# Mutating an antibody Fv against a bacterial SET domain-containing protein

Target, a bacterial SET domain-containing protein: MVYSAFVSDKKQKETKKFQVKRASRGAGLGLYTIAPFKKESFVIEYIGPVITSTKADKKGGKYLFDINSRWTIDGTIRSNIARYINHSCRPNCEAKVRGKLVKIYARRNISAGEELNYDYGKEYFDEFIKPIGCKCDACIKNHAADTQ

Starting Fv, numbered sequentially along each chain: VH: DVQLQESGPSLVKPSQTLSLTCSVTGDSKTRRNWSWIRKFPGNRLEYMGYVNYLGYTGYNPSLKSRISITRDTSKNQYYLDLNSVTTEDTATYYCANLSYDYWGQGTLVTVSA VL: DIVLTQSPATLSVTPGNSVSLSCRASQSISNDLHWYQQKSHESPRLLIKFASESASGIPSRFSGSGSGTDFTLSINSVETEDFGMYFCQQSKSGPETFGGGTKLEIK

Backbone model:
């Protein structure tokens, strides 16, 4: 499949810029940058086939990024390493939908070696993160200060 | 059967925040994407915004920073906040799933002094 | 934003006759055009998606056609329950937009 070959080449280039490894503080896998990024620069794309939302419903999976009433990005493909970007309450990245593409941008200057993160939104936070406690650096520092 | 029901005030004063709740009952999909749509006097429909189950929120640029969509999954509810309303925000407000297969009955909100 | 222009604004028809409703887009939207019905005191109901694909449970007298900028909803042999508002909607780009509607009423 032509798409599979193209995706393989893109994955190789992004692996040279990024590293997937176990995040600290028990957060599972995370995405780390090898290169620095300037504020507002493009970092990485959340990639996958653009499929109809009906097809996404039948397929299922946990990395389906719905972009409007009819279209969904199927981010379950292996080359979508952006799926490893973890949540932070003080993120260094933000997601933007541009047409049928999901692109991740730097919110500030990002140094080489930093873990990439974005704010998953209040809804995700309240549902999946708040009940078990947020493990991003900002939240851990706040809890430590509160307990004194 | 999935059912959606809007609730909240029917009258809001200009400059205040319009806050609505959508309550969801019945069977629901594991991929939960929710939206708000409004219908103005004169039958014009406007997409307002959505939240997808990955937590991304997308808003109509015409609403700029006035809109916020949030949810409480433990209560099967999601919310619309629209700040700094004017009489131009008088409309029937609908909650719906993102694909527009399921709609609430709508709630008329009038903005007047 | 992509503007959808529906015509006519009002269409009077005797039950049993057939009608066609028009939706024109301000730029090409391929087949990303969908049709909804809204009867009095009801919420909208999806009829047609992707210009010509019937939604689940929709009577066969409803059909859609067109691509690019010009789209048509056809109702073959209008029934009394068909009276109400009809809206088109695009999912191609930018904020999703709806047309201004066509009111289908009894003649």
């Amino acid at each position: 499949m032509v798409y599979s070959a193209f995706v393989s080449d893109k994955k190789q280039k992004e692996t040279k810029k990024f590293q997937v490894k176990r995040a600290s503080r028990g957060a599972g896998l995370g995405l780390y940058t090898i290169a620095p990024f300037k504020k507002e620069s493009f970092v990485i794309e959340y990639i996958g086939p653009v499929i109809t939302s009906t097809k996404a419903d039948k397929k299922g999976g946990k990395y389906l990024f719905d972009i409007n009433s009819r279209w969904t990005i199927d981010g379950t493909i292996r080359s979508n390493i952006a799926r490893y970007i973890n949540h932070s309450c003080r993120p260094n990245c933000e997601a933007k939908v541009r047409g049928k593409l999901v692109k991740i941008y730097a919110r500030r200057n990002i140094s080489a070696g930093e873990e990439l993160n974005y704010d998953y939104g209040k809804e995700y936070f309240d549902e999946f993160i708040k009940p078990i406690g947020c493990k991003c650096d900002a939240c851990i520092k706040n809890h430590a200060a509160d307990t004194q | 059967d999935v059912q959606l029901q809007e609730s909240g005030p029917s009258l809001v004063k200009p400059s205040q925040t319009l806050s609505l709740t959508c309550s969801v009952t019945g069977d629901s999909k594991t991929r939960r994407n929710w939206s708000w749509i409004r219908k103005f006097p004169g039958n014009r429909l406007e997409y307002m915004g959505y939240v997808n189950y990955l937590g991304y929120t997308g808003y109509n640029p015409s609403l700029k920073s006035r809109i916020s969509i949030t949810r409480d999954t433990s209560k099967n509810q999601y919310y619309l906040d629209l700040n700094s309303v004017t009489t131009e925000d008088t409309a029937t407000y609908y909650c719906a799933n993102l694909s527009y297969d399921y709609w609430g009955q709508g709630t008329l909100v009038t903005v007047s002094a | 934003d992509i503007v959808l222009t529906q015509s006519p604004a009002t269409l009077s028809v005797t039950p049993g006759n057939s009608v066609s409703l028009s939706c024109r887009a301000s730029q090409s939207i391929s087949n990303d055009l969908h049709w909804y019905q809204q009867k009095s005191h009801e919420s909208p109901r999806l009829l047609i998606k992707f210009a010509s694909e019937s939604a689940s449970g929709i009577p066969s007298r409803f059909s859609g056609s067109g691509s690019g900028t010009d789209f048509t909803l056809s109702i073959n042999s209008v029934e009394t329950e068909d009276f109400g508002m009809y809206f088109c909607q695009q999912s191609k780009s930018g904020p999703e937009t709806f047309g201004g509607g066509t009111k289908l009423e009894i003649k």

All structures and binding effects here were computed, not measured.

## Candidate 1: VH N52->S

VH N52, which hydrogen-bonded to the backbone of target D66, became serine. With this mutation, binding was predicted to weaken sharply. No reliable pose emerged, but serine may have been too short to reach that backbone.

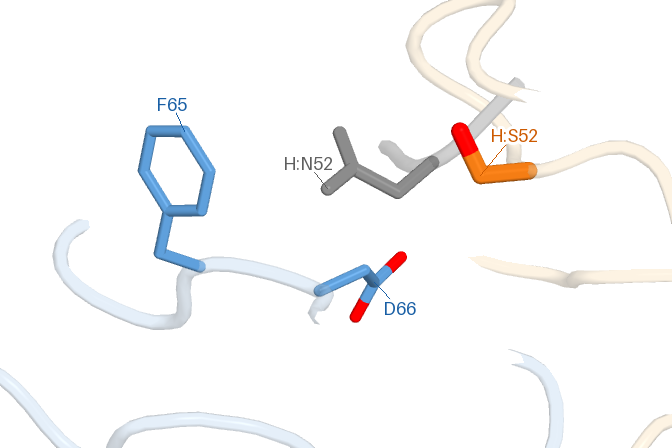
VH N52->S beside target F65 and D66, with the old side chain gray, the new one orange and target residues blue. Here and below, any dashes link polar atoms that lie close in one sampled model; a bond that most other predictions lack is treated as absent in the text.

## Candidate 2: VH R31->L/Y56->H

VH R31 had formed salt bridges with target D57 and D66, while VH Y56 lay against target F65, A95 and V97. The complex bearing leucine and histidine was modelled as far looser than the running best. Its geometry was uncertain; lost charge pairing or reduced aromatic packing could have been responsible.

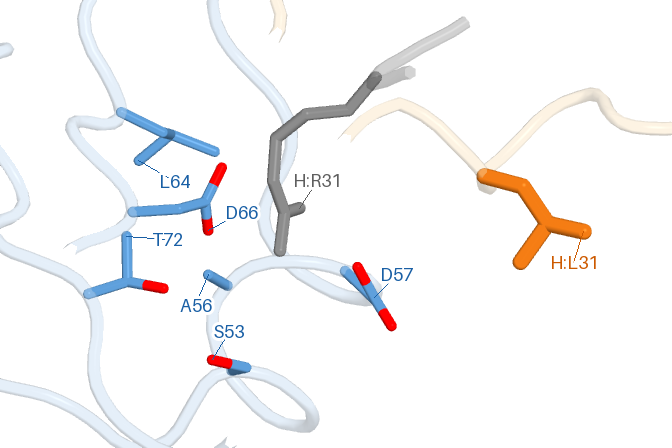
VH R31->L overlaid on the earlier pose, near target D57, L64 and D66.

## Candidate 3: VH V51->I/L54->M

In CDR-H2, V51 had no stable target contact and L54 rested on target F65. The variant gave a predicted affinity gain and became the running best. VH I51 still made no lasting contact, and M54 still met target F65. Flexible methionine may have fitted better, or isoleucine may have supported the loop, but the contacts did not explain the gain.

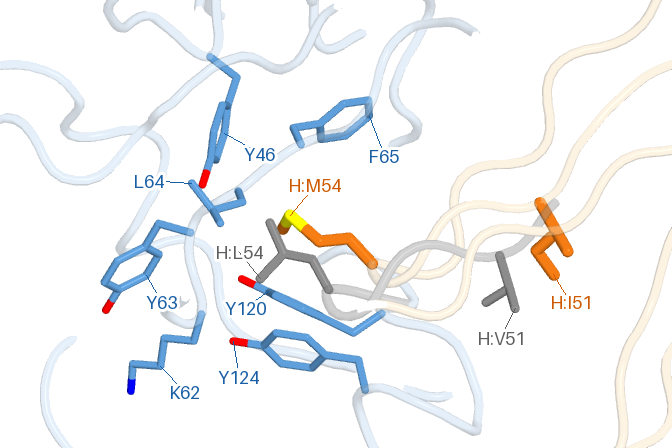
VH V51->I/L54->M with target Y46, F65 and Y120.

## Candidate 4: VH L98->M/VL H34->L

VH L98 had sat against target N68 and S69, and VL H34 against target R70. Introducing methionine and leucine was expected to weaken binding greatly. The Fv could not be placed reliably, and either side chain might have spoiled the fit around this polar loop.

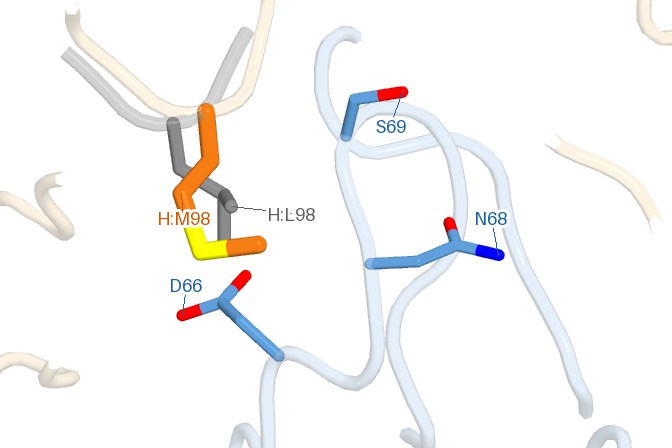
VH L98->M superimposed on the earlier pose, beside target D66, N68 and S69.

## Candidate 5: VH Y56->V/L98->Q

In the running best, VH Y56 covered target F65 and A95 through V97, hydrogen-bonding to the V97 backbone, while VH L98 touched target N68 and S69. The mutant complex was predicted to be much looser, and its pose was unresolved. Valine lacks tyrosine's reach and hydroxyl, a plausible cost, although the polar glutamine could also have hurt.

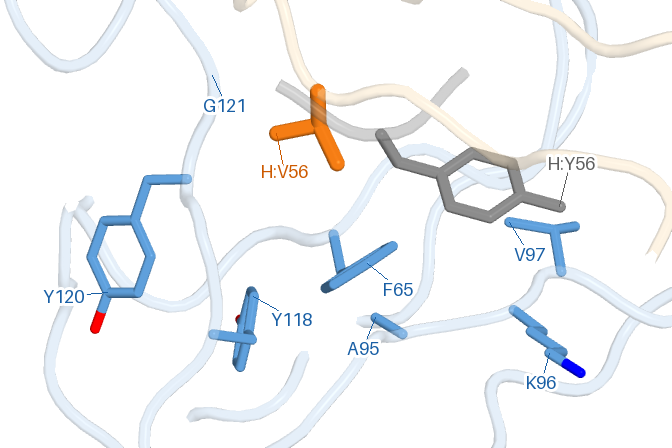
VH Y56->V with target F65, A95, K96 and V97.

## Candidate 6: VH G55->A/Y100->F

VH G55 had only grazed target Y120, and VH Y100 leaned on target S69. This variant showed a large loss in predicted affinity, with no dependable pose. CDR-H2 may have needed glycine's backbone freedom, or the tyrosine hydroxyl mattered in a way its contacts did not reveal.

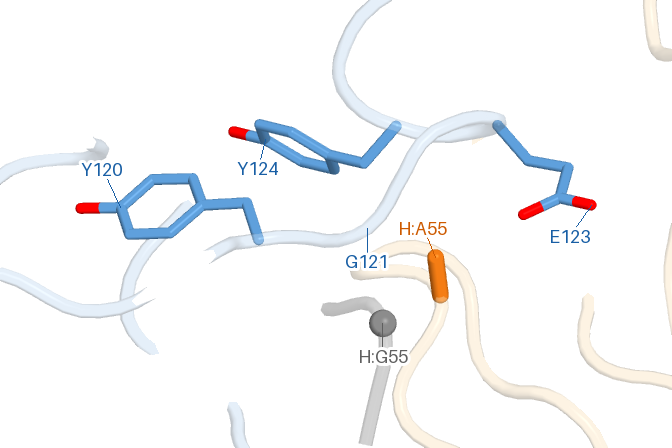
VH G55->A near target Y120, G121 and Y124.

## Candidate 7: VL F50->E/S91->L

VL F50 had packed against target T52, R70 and W71. VL S91 also touched that arginine and hydrogen-bonded through its backbone to target N68. With both replaced, computed binding fell steeply, leaving no trustworthy structure. Glutamate probably sacrificed aromatic packing, and leucine may have crowded target R70.

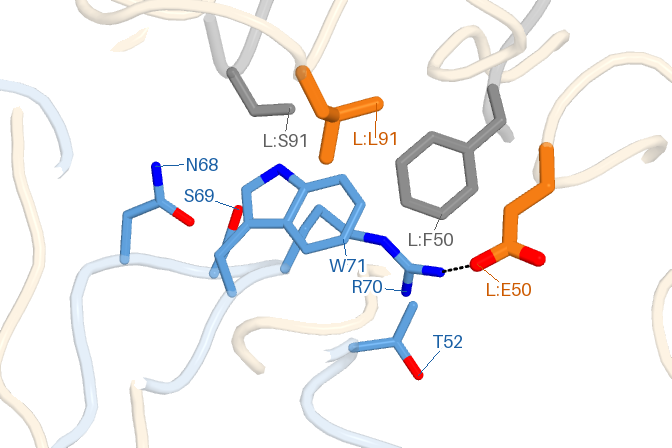
VL F50->E/S91->L around target T52, N68, R70 and W71.

## Candidate 8: VH R31->S/VL Q89->K

VH R31 had paired with target D57 and D66, and VL Q89 had hydrogen-bonded to target S69. The complex carrying serine and lysine was predicted to be far looser, with no clear arrangement. Removing a positive charge near the aspartates, or confining a new one beside target S69, could have accounted for this.

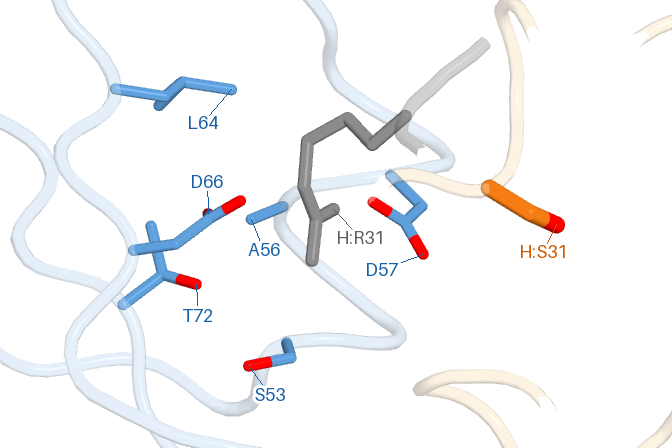
VH R31->S with target A56, D57, L64 and D66.

## Candidate 9: VH N33->R/N52->M

Both VH asparagines had hydrogen-bonded to target D66, N33 to its side chain and N52 to its backbone. Replacing them brought a large predicted affinity loss and an uncertain pose. Although arginine can pair with aspartate, this spot seemed to suit compact hydrogen-bonding groups.

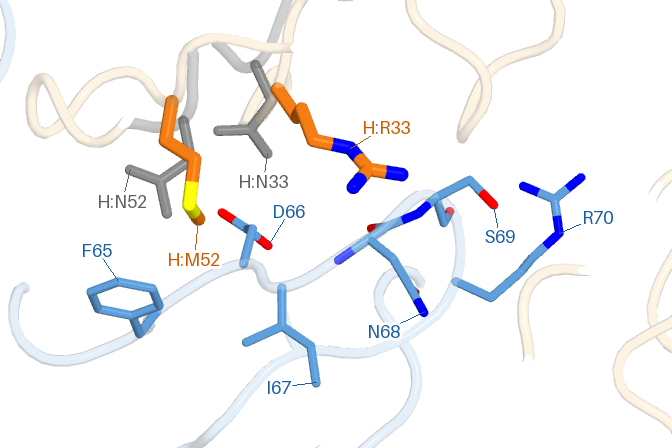
VH N33->R/N52->M laid over the earlier pose, near target F65, D66 and N68.

## Candidate 10: VH S99->G

VH S99 in CDR-H3 had made a backbone hydrogen bond to target R70. With glycine there, binding was predicted to become much weaker.

The pose shifted, and VH G99 only brushed target T54, S69 and R70. VH N52 gained contacts with target D66 and VH M54 reached target Y124, while VH R31 left target A56, D57 and L64. Glycine may have made the loop too mobile, which is how a side-chain change can cost a backbone bond.

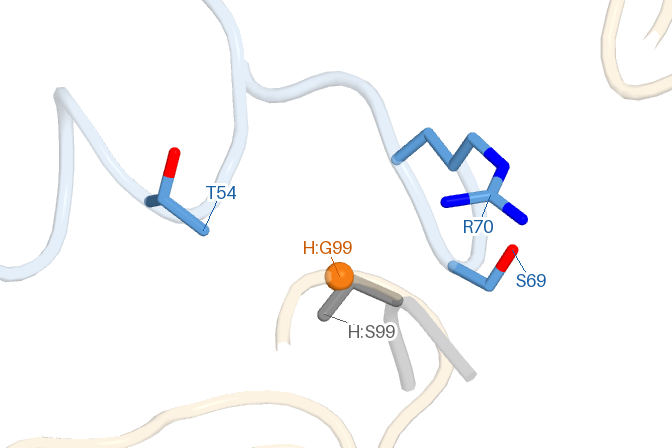
VH S99->G near target T54, S69 and R70, with the old binder overlaid on the new pose.

## Candidate 11: VH Y53->M/Y100->F

In the running best, VH Y53 only skimmed target D66 and Y124, and VH Y100 contacted target S69. The resulting complex was modelled as much looser and lacked a reliable pose. VH Y100->F had now appeared in two losses, making it a suspect, though neither isolated it.

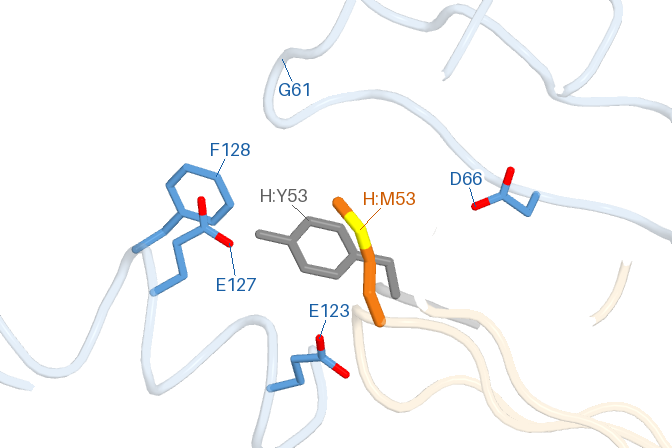
VH Y53->M placed on the earlier pose, with target G61, D66, E123 and F128.

## Candidate 12: VH T30->Y/Y100->K

VH T30 had made marginal contact with target D57, and VH Y100 lay against target S69. The variant produced a predicted affinity gain, and both mutations joined the running best.

VH Y30 had no persistent contact, but VH K100 formed a salt bridge with target D57. VH R32 also paired with that aspartate, as VH R31 released it along with target A56 and L64. VH N33 added a backbone hydrogen bond to target D66. Better charge pairing was a plausible cause, although an indirect contribution from the new tyrosine remained possible.

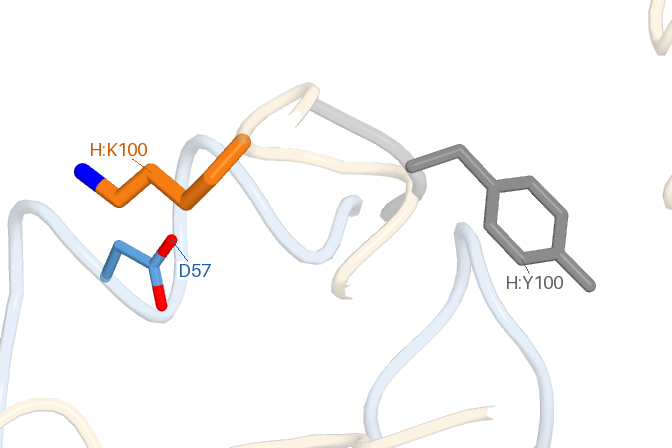
VH Y100->K beside target D57, with the old binder superimposed on the new pose.

## Candidate 13: VH Y53->M

VH Y53, now resting against target K62 and Y124, was mutated alone. With methionine introduced, binding was predicted to improve, and the mutation was kept.

VH M53 retained both contacts and added target L64, while VH R32 lost its packing against target D57 but kept the salt bridge. A flexible hydrophobic chain probably fitted this patch better than a rigid ring. Candidate 11's loss therefore likely reflected VH Y100->F or the different background.

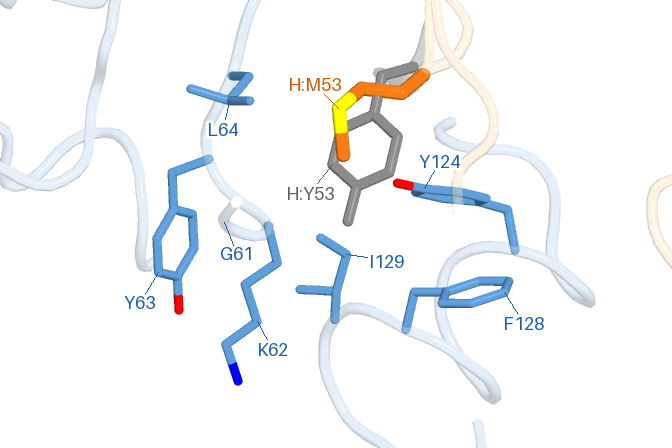
VH Y53->M among target K62, L64 and Y124.

## Candidate 14: VH M54->N/L98->P

VH M54 had nestled against target Y46, F65 and Y120, while VH L98 touched target S69 and made a backbone hydrogen bond to target R70. The complex with asparagine and proline was predicted to be far looser, and no firm pose was found. Asparagine likely suited the aromatic cluster poorly, and proline may have distorted CDR-H3.

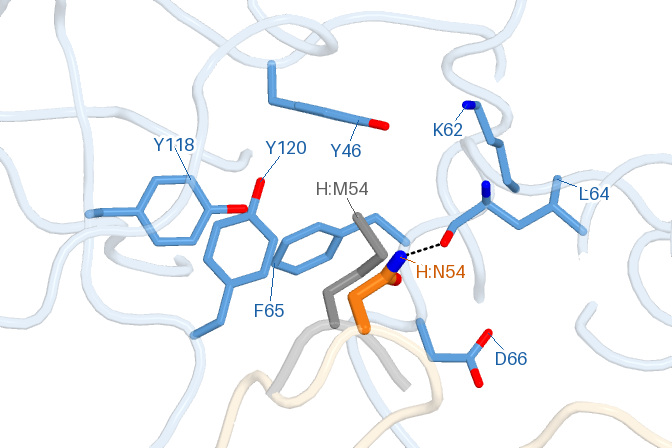
VH M54->N facing target Y46, F65 and Y120.

## What this target wants from a binder

Candidate 13 was the best overall, carrying VH T30->Y/V51->I/Y53->M/L54->M/Y100->K. It was predicted to bind far better than the starting Fv, with a confidently modelled interface.

Final sequence: VH: DVQLQESGPSLVKPSQTLSLTCSVTGDSKYRRNWSWIRKFPGNRLEYMGYINMMGYTGYNPSLKSRISITRDTSKNQYYLDLNSVTTEDTATYYCANLSKDYWGQGTLVTVSA VL: DIVLTQSPATLSVTPGNSVSLSCRASQSISNDLHWYQQKSHESPRLLIKFASESASGIPSRFSGSGSGTDFTLSINSVETEDFGMYFCQQSKSGPETFGGGTKLEIK

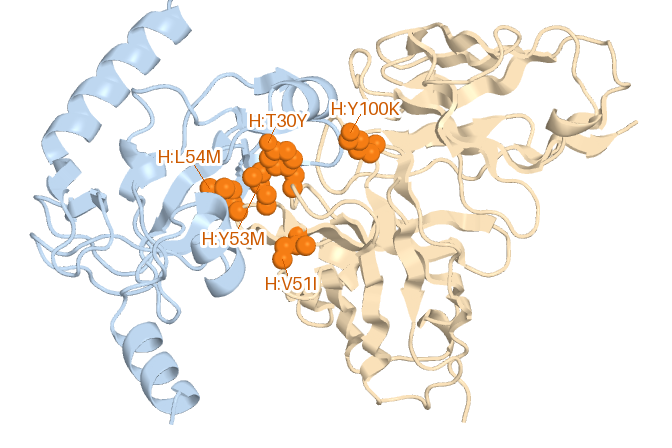
The final complex, with the target pale blue, the binder pale orange and side chains that differ from the start as orange spheres.

The predictions favored hydrophobic side chains in CDR-H2: methionine at VH 53 against target K62, L64 and Y124, methionine at VH 54 against target Y46, F65 and Y120, and tyrosine at VH 56 over target F65 and A95 through V97. They also favored positive charge near target D57, supplied by VH R32 and K100. In the final model VH R32 bridged both target D57 and D66, while VH R31 lay against target Y124 and F128.

Along target D66 through W71, the predictions favored keeping the original partners: compact asparagines at VH 33 and 52, leucine and serine at VH 98 and 99, and VL H34, F50 and S91 around target R70. VL D32, Y36 and E96 added hydrogen bonds there but were never varied.

The clearest changes to avoid were VH N52->S and VH S99->G, each a large predicted loss alone. Polar replacements at hydrophobic contacts, extra bulk along the target's D66 to R70 stretch and VH Y100->F also looked unfavorable, though that evidence came only from paired mutations.